# Shaping an antibody against a CENP-V/GFA domain

A glutamate on a strand of the target, a eukaryotic CENP-V/GFA domain-containing protein, lies against the heavy-chain loops of an antibody Fv. The structures here and the direction of every binding change come from computation, and no measurement has confirmed them.

Target: MSASGTYVCLCNAVGFELTGEPALACYCHCNTCRVYGGAPARVGAYSPEQFKLTKGSANLISYESGPGKIRNSCKTCGSMIYHILPNGLAVPPLGGVKWASDGVPVVPTMHIWYGDKGLEEANDDFIKYDGFPAGFA

Starting antibody: VH: EVKLVESGGGLVKPGGSLKLSCTASGISVSNFGMSWVRQIPEKRLEWVASIYPRGEIYYPDSVKGRFTISRDNVRNILYLQMSSLRSEDTALYYCARGYRFDYWGQGTLVTVSS VL: DIVMTQAAFSNPVTLGTSASISCRSTKSLPEFFGLYPLYWYLQKPGQSPQLLIYQSRLRASGVPDRFSSSGSGTDFTLRISRVEAEDVGVYYCAQDNGESATFGGGTKLEIK

The predicted pose of the binder on its target:
Amino acid sequence: MSASGTYVCLCNAVGFELTGEPALACYCHCNTCRVYGGAPARVGAYSPEQFKLTKGSANLISYESGPGKIRNSCKTCGSMIYHILPNGLAVPPLGGVKWASDGVPVVPTMHIWYGDKGLEEANDDFIKYDGFPAGFA
Amino acid sequence: EVKLVESGGGLVKPGGSLKLSCTASGISVSNFGMSWVRQIPEKRLEWVASIYPRGEIYYPDSVKGRFTISRDNVRNILYLQMSSLRSEDTALYYCARGYRFDYWGQGTLVTVSS
Amino acid sequence: DIVMTQAAFSNPVTLGTSASISCRSTKSLPEFFGLYPLYWYLQKPGQSPQLLIYQSRLRASGVPDRFSSSGSGTDFTLRISRVEAEDVGVYYCAQDNGESATFGGGTKLEIK
């Protein structure tokens, strides 16, 4: 059974559902992720078929942080919901996702944009890329 | 409801200048990429300028050095300053949201003629 | 740079049947997990263009499911099943990477 998970923001106005394996599951250390969330982002990159807003699409405030990079937050409570990459993939933070009990949770396997990191040092054995993995974007 | 309304088009002689405006409502020009796209009558669409929230600006070679895109974030207005105009710049000029061009105005006509 | 090529006219179609509109790029467009930076727009008579398809296969909000797009690399096709009278207009493809965009010349859909 592939991963399945659900999420609602702090005020419950916005929610989403995830299905299947993401294209990438990582800690992203880029400056934008650290500014937006206050720490390296724990995220998965999903196709549009794998990421579905279940409610509250009208309750998002959006900001284009670079060409084709759209950051979406709940306009009521400020929760980070997801961002869009220029290639069309949806990238939600995974920390608050409730994974189905009969599936395998999505866990990070790498660090990306590690050359951009702040004060954090990773002590795991994961691969640490200075940018995106080769061939990803 | 997102609405984009262009203005400032008109008749101008070759070598002249003209400034177009696009008034936006329902979206903030400070939060999204914004673009100008032109349509030569009965011909193809041509992208001519984009500006993004963090200040990135792009032009095709056909207008680079002659056109300047800018915005007023307080008044929520996008501008296109055109100079050294040529007859081939004659077109209907649309304001559009730059990501996906998912919202378009109705256009303002620029005619460059002797 | 990338040139997008379309035929100026589609074959005329009978209402309720299917139409296909082709678009070709001079360079292979980059692919990420089945998504290409390829867009389709419809310009109905007397109107501004409207977005139909983004990222090569995703329908814009409000676009009926009888519109679909497929293709890869350099060759892309917009398919319209059950063509309706309101589908009359000019269809444009475009590639857009956020830093530049180029449009095809447009294909006029005609009803018999």
């Amino acid at each position: 059974m592939s991963a399945s998970g659900t999420y609602v923001c702090l005020c419950n106005a916005v929610g989403f559902e995830l299905t299947g394996e993401p294209a990438l599951a990582c800690y992203c250390h880029c400056n934008t992720c650290r500014v937006y969330g206050g720490a390296p982002a724990r995220v998965g990159a999903y196709s549009p078929e794998q990421f579905k807003l279940t409610k509250g699409s009208a309750n998002l405030i959006s900001y284009e942080s670079g060409p084709g990079k759209i950051r979406n937050s709940c306009k009521t409570c400020g929760s980070m919901i997801y961002h869009i990459l220029p290639n069309g993939l949806a990238v939600p933070p995974l920390g608050g996702v409730k994974w189905a009990s009969d599936g395998v949770p999505v866990v990070p396997t790498m660090h990306i944009w590690y050359g951009d990191k702040g004060l954090e040092e990773a002590n795991d054995d994961f691969i640490k890329y200075d940018g995106f993995p080769a061939g990803f974007a | 409801e997102v609405k984009l309304v262009e203005s400032g088009g008109g008749l101008v002689k070759p070598g002249g200048s003209l400034k177009l405006s696009c008034t936006a409502s329902g979206i903030s020009v400070s939060n999204f990429g914004m673009s100008w796209v032109r349509q030569i009558p009965e011909k193809r669409l041509e992208w001519v300028a984009s500006i993004y929230p963090r200040g990135e600006i792009y032009y095709p070679d056909s207008v680079k050095g002659r056109f300047t895109i800018s915005r007023d974030n307080v008044r929520n207005i996008l501008y296109l300053q055109m100079s050294s105009l040529r007859s081939e710049d004659t077109a209907l000029y649309y304001c559009a949201r730059g990501y996906r061009f998912d919202y378009w105005g109705q256009g303002t006509l620029v005619t460059v003629s002797s | 740079d990338i040139v997008m090529t379309q035929a100026a006219f589609s074959n005329p179609v009978t209402l309720g049947t299917s139409a296909s509109i082709s678009c070709r790029s001079t360079k292979s467009l980059p692919e990420f997990f089945g998504l290409y930076p390829l867009y389709w727009y419809l310009q109905k008579p007397g109107q501004s263009p409207q977005l139909l398809i983004y990222q090569s296969r995703l329908r814009a909000s409000g676009v009926p499911d009888r519109f679909s797009s497929s293709g890869s690399g350099t060759d892309f096709t917009l398919r319209i099943s059950r063509v309706e009278a309101e589908d009359v207009g000019v269809y444009y493809c475009a590639q857009d990477n956020g830093e530049s965009a180029t449009f095809g010349g447009g294909t006029k859909l005609e009803i018999k």

Numbering runs sequentially along each chain, and that glutamate is target Glu64. Each variant is compared with the reference, the best design up to that point.

## 1. Heavy-chain G33L and Y52T

Problem: The backbone of heavy-chain Gly33 hydrogen-bonds to target Glu64, while heavy-chain Tyr52 rests against Glu64 and Pro67. What do G33L and Y52T do together?

Solution: Predicted binding is far weaker, with no reliable pose. Leucine may crowd Glu64 and threonine may leave a gap, but this pair cannot separate the effects.

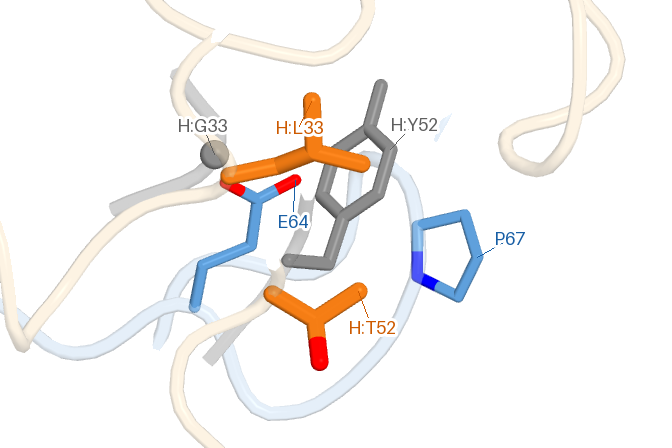
Heavy-chain G33L and Y52T near target Glu64 and Pro67, with old side chains gray, new ones orange and target residues blue. Dashes in these pictures mark polar contacts in a single prediction; some don't hold up in repeat predictions, and the text doesn't count them.

## 2. Heavy-chain P53K and light-chain R57H

Problem: Heavy-chain Pro53 lies against target Tyr63 and Glu64, and light-chain Arg57 forms a salt bridge with target Glu49. How do P53K and R57H fare?

Solution: The variant is predicted to bind much more weakly, and its placement is uncertain. Either losing proline's rigidity or trading arginine for a shorter, mostly neutral histidine could be responsible.

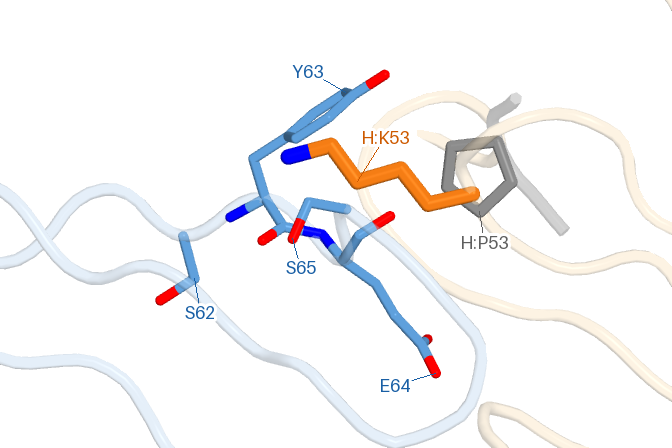
Heavy-chain P53K, overlaid on the reference pose, beside target Ser62 through Ser65.

## 3. Heavy-chain R100Y and light-chain Y36S

Problem: Heavy-chain Arg100 grazes target Ile84, and light-chain Tyr36 makes no lasting target contact. What follows from R100Y and Y36S?

Solution: Predicted binding is stronger, and this becomes the reference. The mutated positions stay peripheral, but heavy-chain Tyr99 gains a backbone hydrogen bond to target Glu64 and contact with Pro67. One or both mutations may help by repositioning CDR-H3.

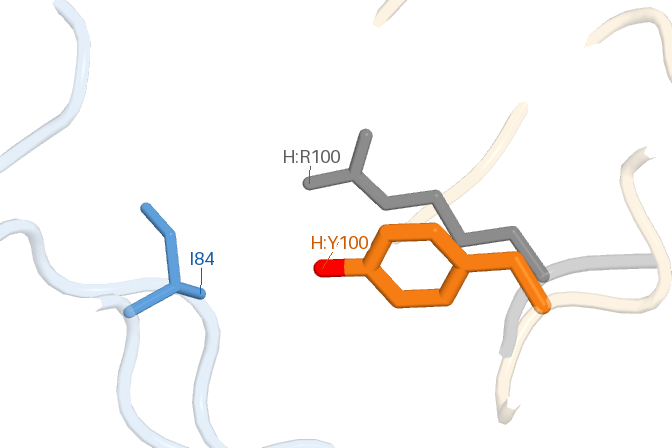
Heavy-chain R100Y near target Ile84.

## 4. Light-chain F33H and D96N

Problem: Light-chain Phe33 meets target Ala23, Ser47 and Leu89, while light-chain Asp96 has no steady partner on the target. What about F33H with D96N?

Solution: The pair is predicted to bind more tightly and is carried forward. His33 retains only Ala23, and Asn96 stays out of contact, so the contacts do not explain the gain.

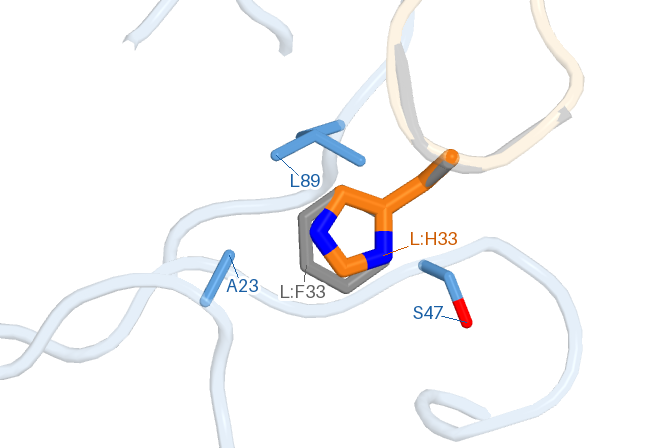
Light-chain F33H beside target Ala23, Ser47 and Leu89.

## 5. Heavy-chain Y52H

Problem: Heavy-chain Tyr52, in CDR-H2, covers target Glu64, Gly66 and Pro67. What happens with Y52H?

Solution: Predicted binding is much weaker, and no dependable pose emerges. Aromatic rings pack well against proline and glycine, but histidine's is probably too small or polar here.

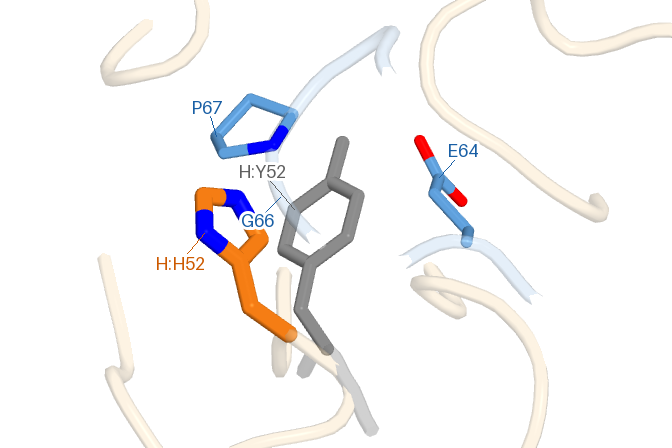
Heavy-chain Y52H beside target Glu64, Gly66 and Pro67.

## 6. Heavy-chain G33N

Problem: Heavy-chain Gly33, in CDR-H1, binds target Glu64 through its backbone. What does G33N change?

Solution: This variant is predicted to bind far more weakly. The backbone bond survives, but heavy-chain Arg54 loses its hydrogen bond to target Thr32 and its contact with Ser65. The added side chain likely displaces the neighboring loop.

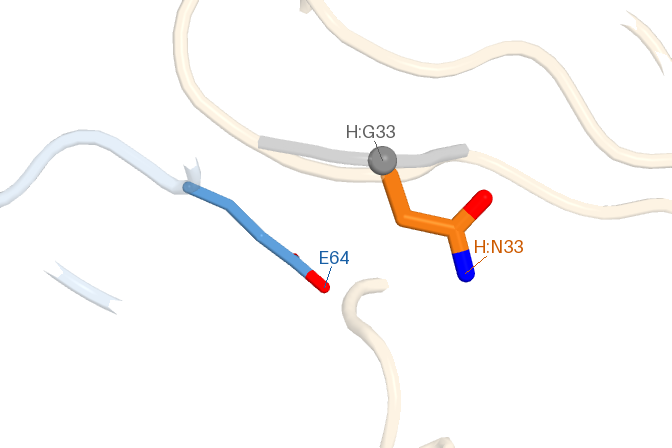
Heavy-chain G33N next to target Glu64.

## 7. Heavy-chain G33V and light-chain L35I

Problem: Heavy-chain Gly33 bonds to target Glu64, and light-chain Leu35 sits against target Pro48 and Gly88. How does G33V fare with L35I?

Solution: Predicted binding is far weaker, without a trustworthy pose. Crowding at heavy-chain position 33 could suffice, leaving isoleucine's effect unknown.

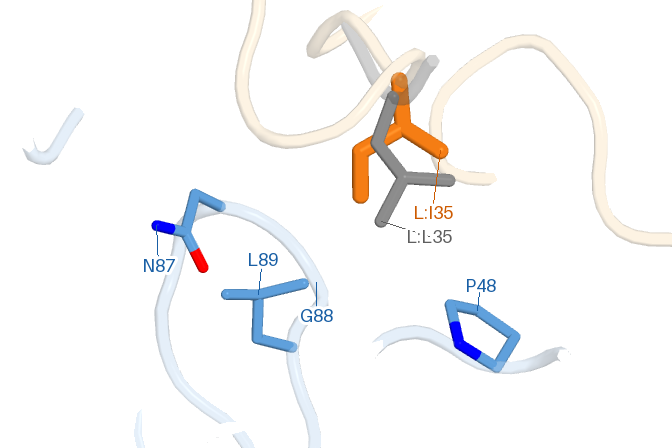
Light-chain L35I, overlaid on the reference pose, near target Pro48, Asn87, Gly88 and Leu89.

## 8. Heavy-chain G98K

Problem: Heavy-chain Gly98, in CDR-H3, only brushes target Glu64. What is the effect of G98K?

Solution: It is predicted to bind more weakly. Lysine finds no steady target partner, despite the nearby acid. Heavy-chain Phe32 and Tyr99 gain contact with target Ile70, but Tyr99 loses Glu64 and Pro67, and heavy-chain Arg54 loses Thr32. The long, charged side chain seems to disturb the loops.

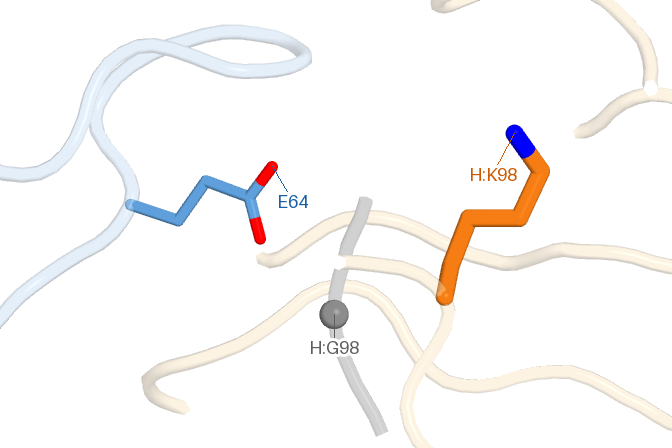
Heavy-chain G98K near target Glu64.

## 9. Heavy-chain G33T and light-chain G98K

Problem: Heavy-chain Gly33 holds target Glu64, while light-chain Gly98 skims target Pro67. What comes of heavy-chain G33T with light-chain G98K?

Solution: Much weaker binding is predicted, and the pose is unresolved. Threonine may crowd Glu64, as suspected for the other Gly33 replacements, though the lysine could contribute.

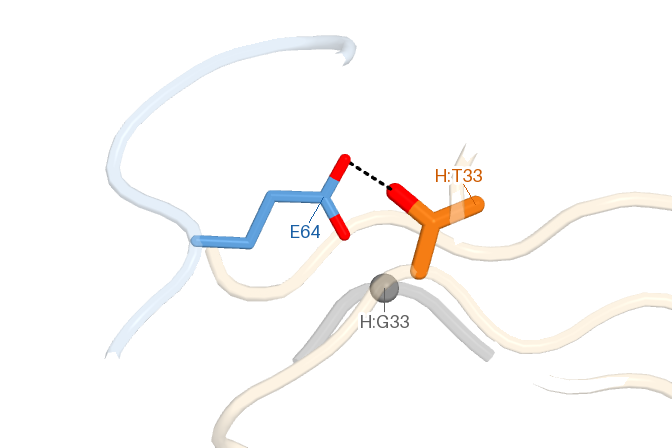
Heavy-chain G33T next to target Glu64.

## 10. Heavy-chain Y52T

Problem: Heavy-chain Tyr52 spans target Glu64, Gly66 and Pro67. What does Y52T do alone?

Solution: Predicted binding is far weaker, with no convincing placement. Together with Y52H, this suggests that the surface needs a broad aromatic side chain.

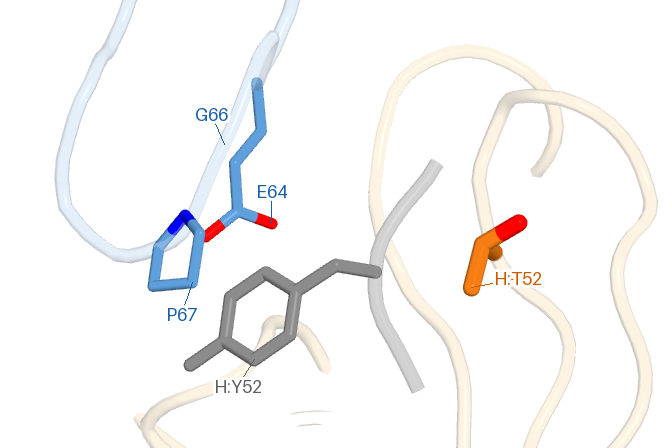
Heavy-chain Y52T beside target Glu64, Gly66 and Pro67.

## 11. Heavy-chain R54A and Y99N

Problem: Heavy-chain Arg54 hydrogen-bonds to target Thr32 and lies along Tyr63 and Ser65. Heavy-chain Tyr99 bonds to target Glu64 through its backbone and touches Pro67 and Gly68. How do R54A and Y99N fare?

Solution: The antibody is predicted to bind much more weakly and cannot be placed reliably. Both mutations shorten contacting side chains, so either might be the cause.

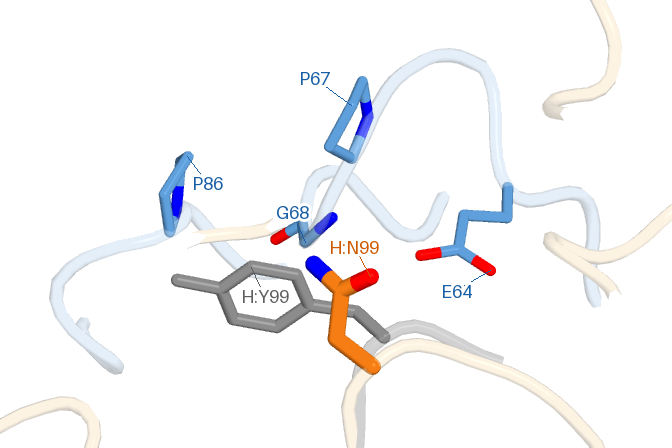
Heavy-chain Y99N, overlaid on the reference pose, near target Glu64, Pro67, Gly68 and Pro86.

## 12. Heavy-chain E56W and Y58F

Problem: Heavy-chain Glu56 lightly touches target Ser65, Gly66 and Pro67, and heavy-chain Tyr58 leans on Pro67. What do E56W and Y58F bring?

Solution: Predicted binding is much weaker. Trp56 settles against Gly66 and Pro67, while Phe58 hardly reaches Pro67. Tryptophan's bulk or the missing tyrosine hydroxyl may outweigh the new packing.

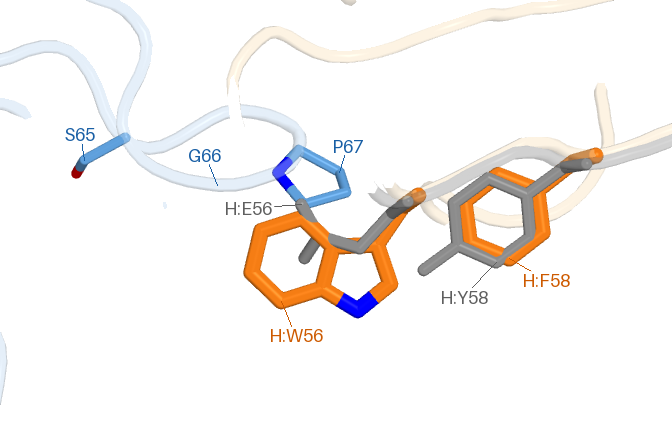
Heavy-chain E56W and Y58F beside target Ser65, Gly66 and Pro67.

## 13. Heavy-chain Y99M and light-chain L35F

Problem: Heavy-chain Tyr99 engages target Glu64, Pro67 and Gly68, and light-chain Leu35 meets target Pro48 and Gly88. What follows from Y99M and L35F?

Solution: The pair is predicted to bind far more weakly. Met99 has no stable target contact, and Phe35 keeps only Pro48. Light-chain Gln55 gains target Asn87, but light-chain Phe32 loses Ala137. Either new shape may fit poorly.

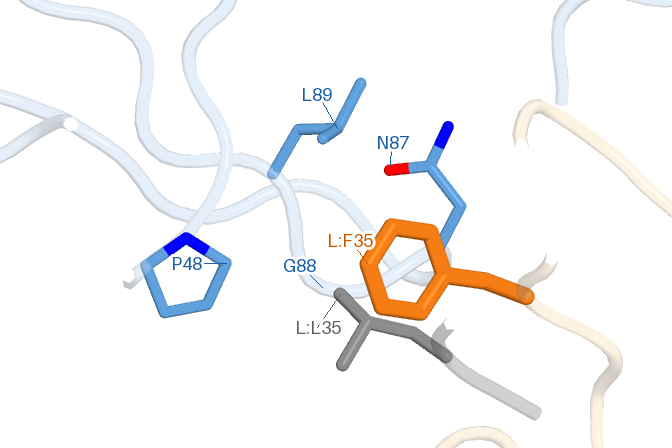
Light-chain L35F near target Pro48, Asn87, Gly88 and Leu89.

## 14. Heavy-chain G98A

Problem: Heavy-chain Gly98 makes glancing contact with target Glu64. What does G98A do?

Solution: Predicted binding is stronger, making this the reference. Alanine has no steady target contact, but heavy-chain Tyr99 trades its Glu64 bond for packing against target Pro86 and a hydrogen bond to that proline's backbone. Light-chain Gln55 also gains target Asn87. A methyl group may steady the loop where lysine is too large.

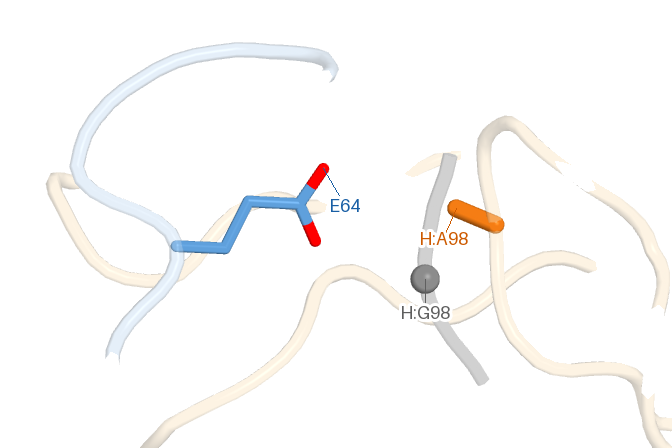
Heavy-chain G98A near target Glu64.

## 15. Heavy-chain F32L and light-chain H33L

Problem: Heavy-chain Phe32 rests on target Ser62, and light-chain His33 on target Ala23. How do F32L and H33L compare?

Solution: Predicted binding is about the same, so the reference stays. Leu32 grazes Ser62 and Glu64, and Leu33 grazes Ala23, Ser47 and Leu89. Light-chain Leu35 and Gln55 lose target Gly88. Neither ring appears essential, though opposing effects could cancel.

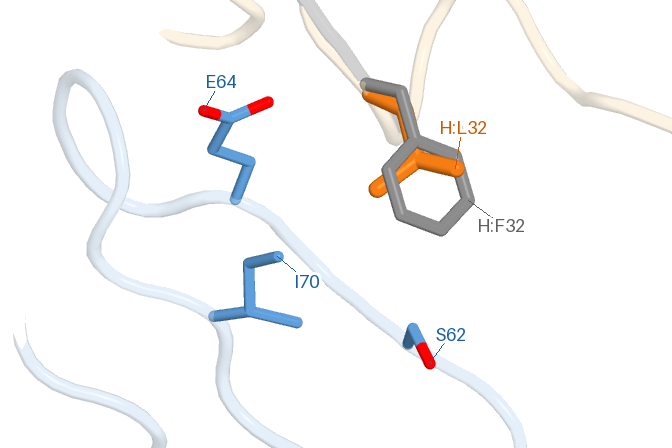
Heavy-chain F32L near target Ser62, Glu64 and Ile70.

## 16. Heavy-chain Y58R

Problem: Heavy-chain Tyr58 now only just reaches target Pro67. What is the effect of Y58R?

Solution: The variant is predicted to bind more weakly. Arginine touches Pro67 just as lightly, so the contacts leave the loss unexplained.

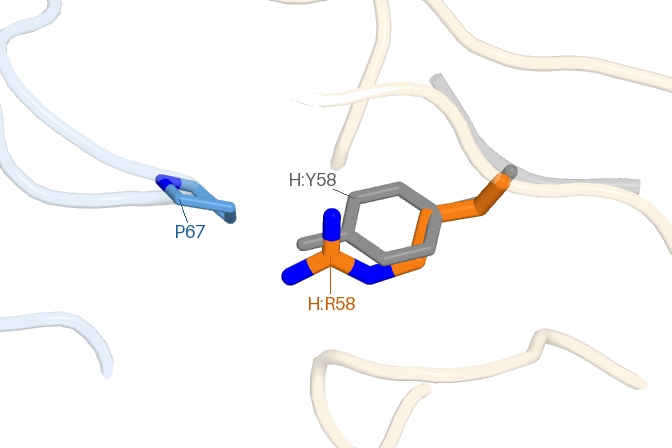
Heavy-chain Y58R near target Pro67.

## 17. Heavy-chain Y99L

Problem: Heavy-chain Tyr99 fits against target Pro67, Gly68 and Pro86 and hydrogen-bonds to the Pro86 backbone. What happens with Y99L?

Solution: Predicted binding is weaker. Leucine keeps only Gly68, probably because it lacks tyrosine's reach and hydroxyl, as asparagine and methionine also do.

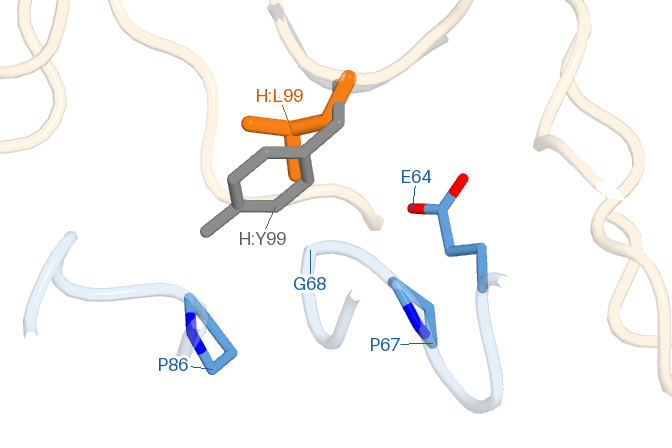
Heavy-chain Y99L near target Glu64, Pro67, Gly68 and Pro86.

## What this target wants

Variant 14 is the best design, combining heavy-chain G98A and R100Y with light-chain F33H, Y36S and D96N. It is predicted to bind far more tightly than the starting antibody, with a confidently modelled interface.

Final antibody: VH: EVKLVESGGGLVKPGGSLKLSCTASGISVSNFGMSWVRQIPEKRLEWVASIYPRGEIYYPDSVKGRFTISRDNVRNILYLQMSSLRSEDTALYYCARAYYFDYWGQGTLVTVSS VL: DIVMTQAAFSNPVTLGTSASISCRSTKSLPEFHGLSPLYWYLQKPGQSPQLLIYQSRLRASGVPDRFSSSGSGTDFTLRISRVEAEDVGVYYCAQNNGESATFGGGTKLEIK

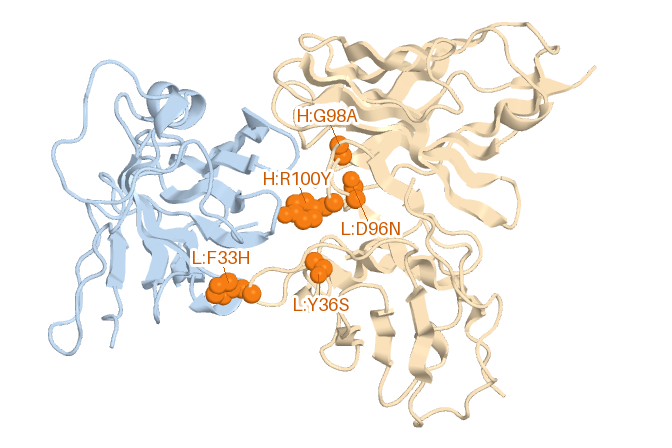
The final complex, with the target pale blue, the antibody pale orange and side chains that differ from the start shown as orange spheres.

In the heavy-chain loops, the predictions favor glycine at 33, whose backbone joins that of Asn31 in holding target Glu64. They favor tyrosine at 52 over target Pro67, tyrosine at 99 between Pro67 and Pro86, and a small alanine at 98. Pro53 and Arg54 add packing on target Tyr63, and Arg54 bonds to Thr32, though neither is mutated alone.

The modelled light-chain interface uses aromatic Phe32 against target Phe136 and its neighbors, aliphatic Leu35 and Leu58 against Pro48, polar Gln55 at the Pro86 backbone, and positive Arg57 opposite Glu49. No variant isolates these roles.

The predictions argue against adding a side chain at heavy-chain position 33, shrinking Tyr52 or Tyr99, or introducing lysine at heavy-chain 98 or arginine at heavy-chain 58. They favor preserving the central contacts while adjusting the residues around them.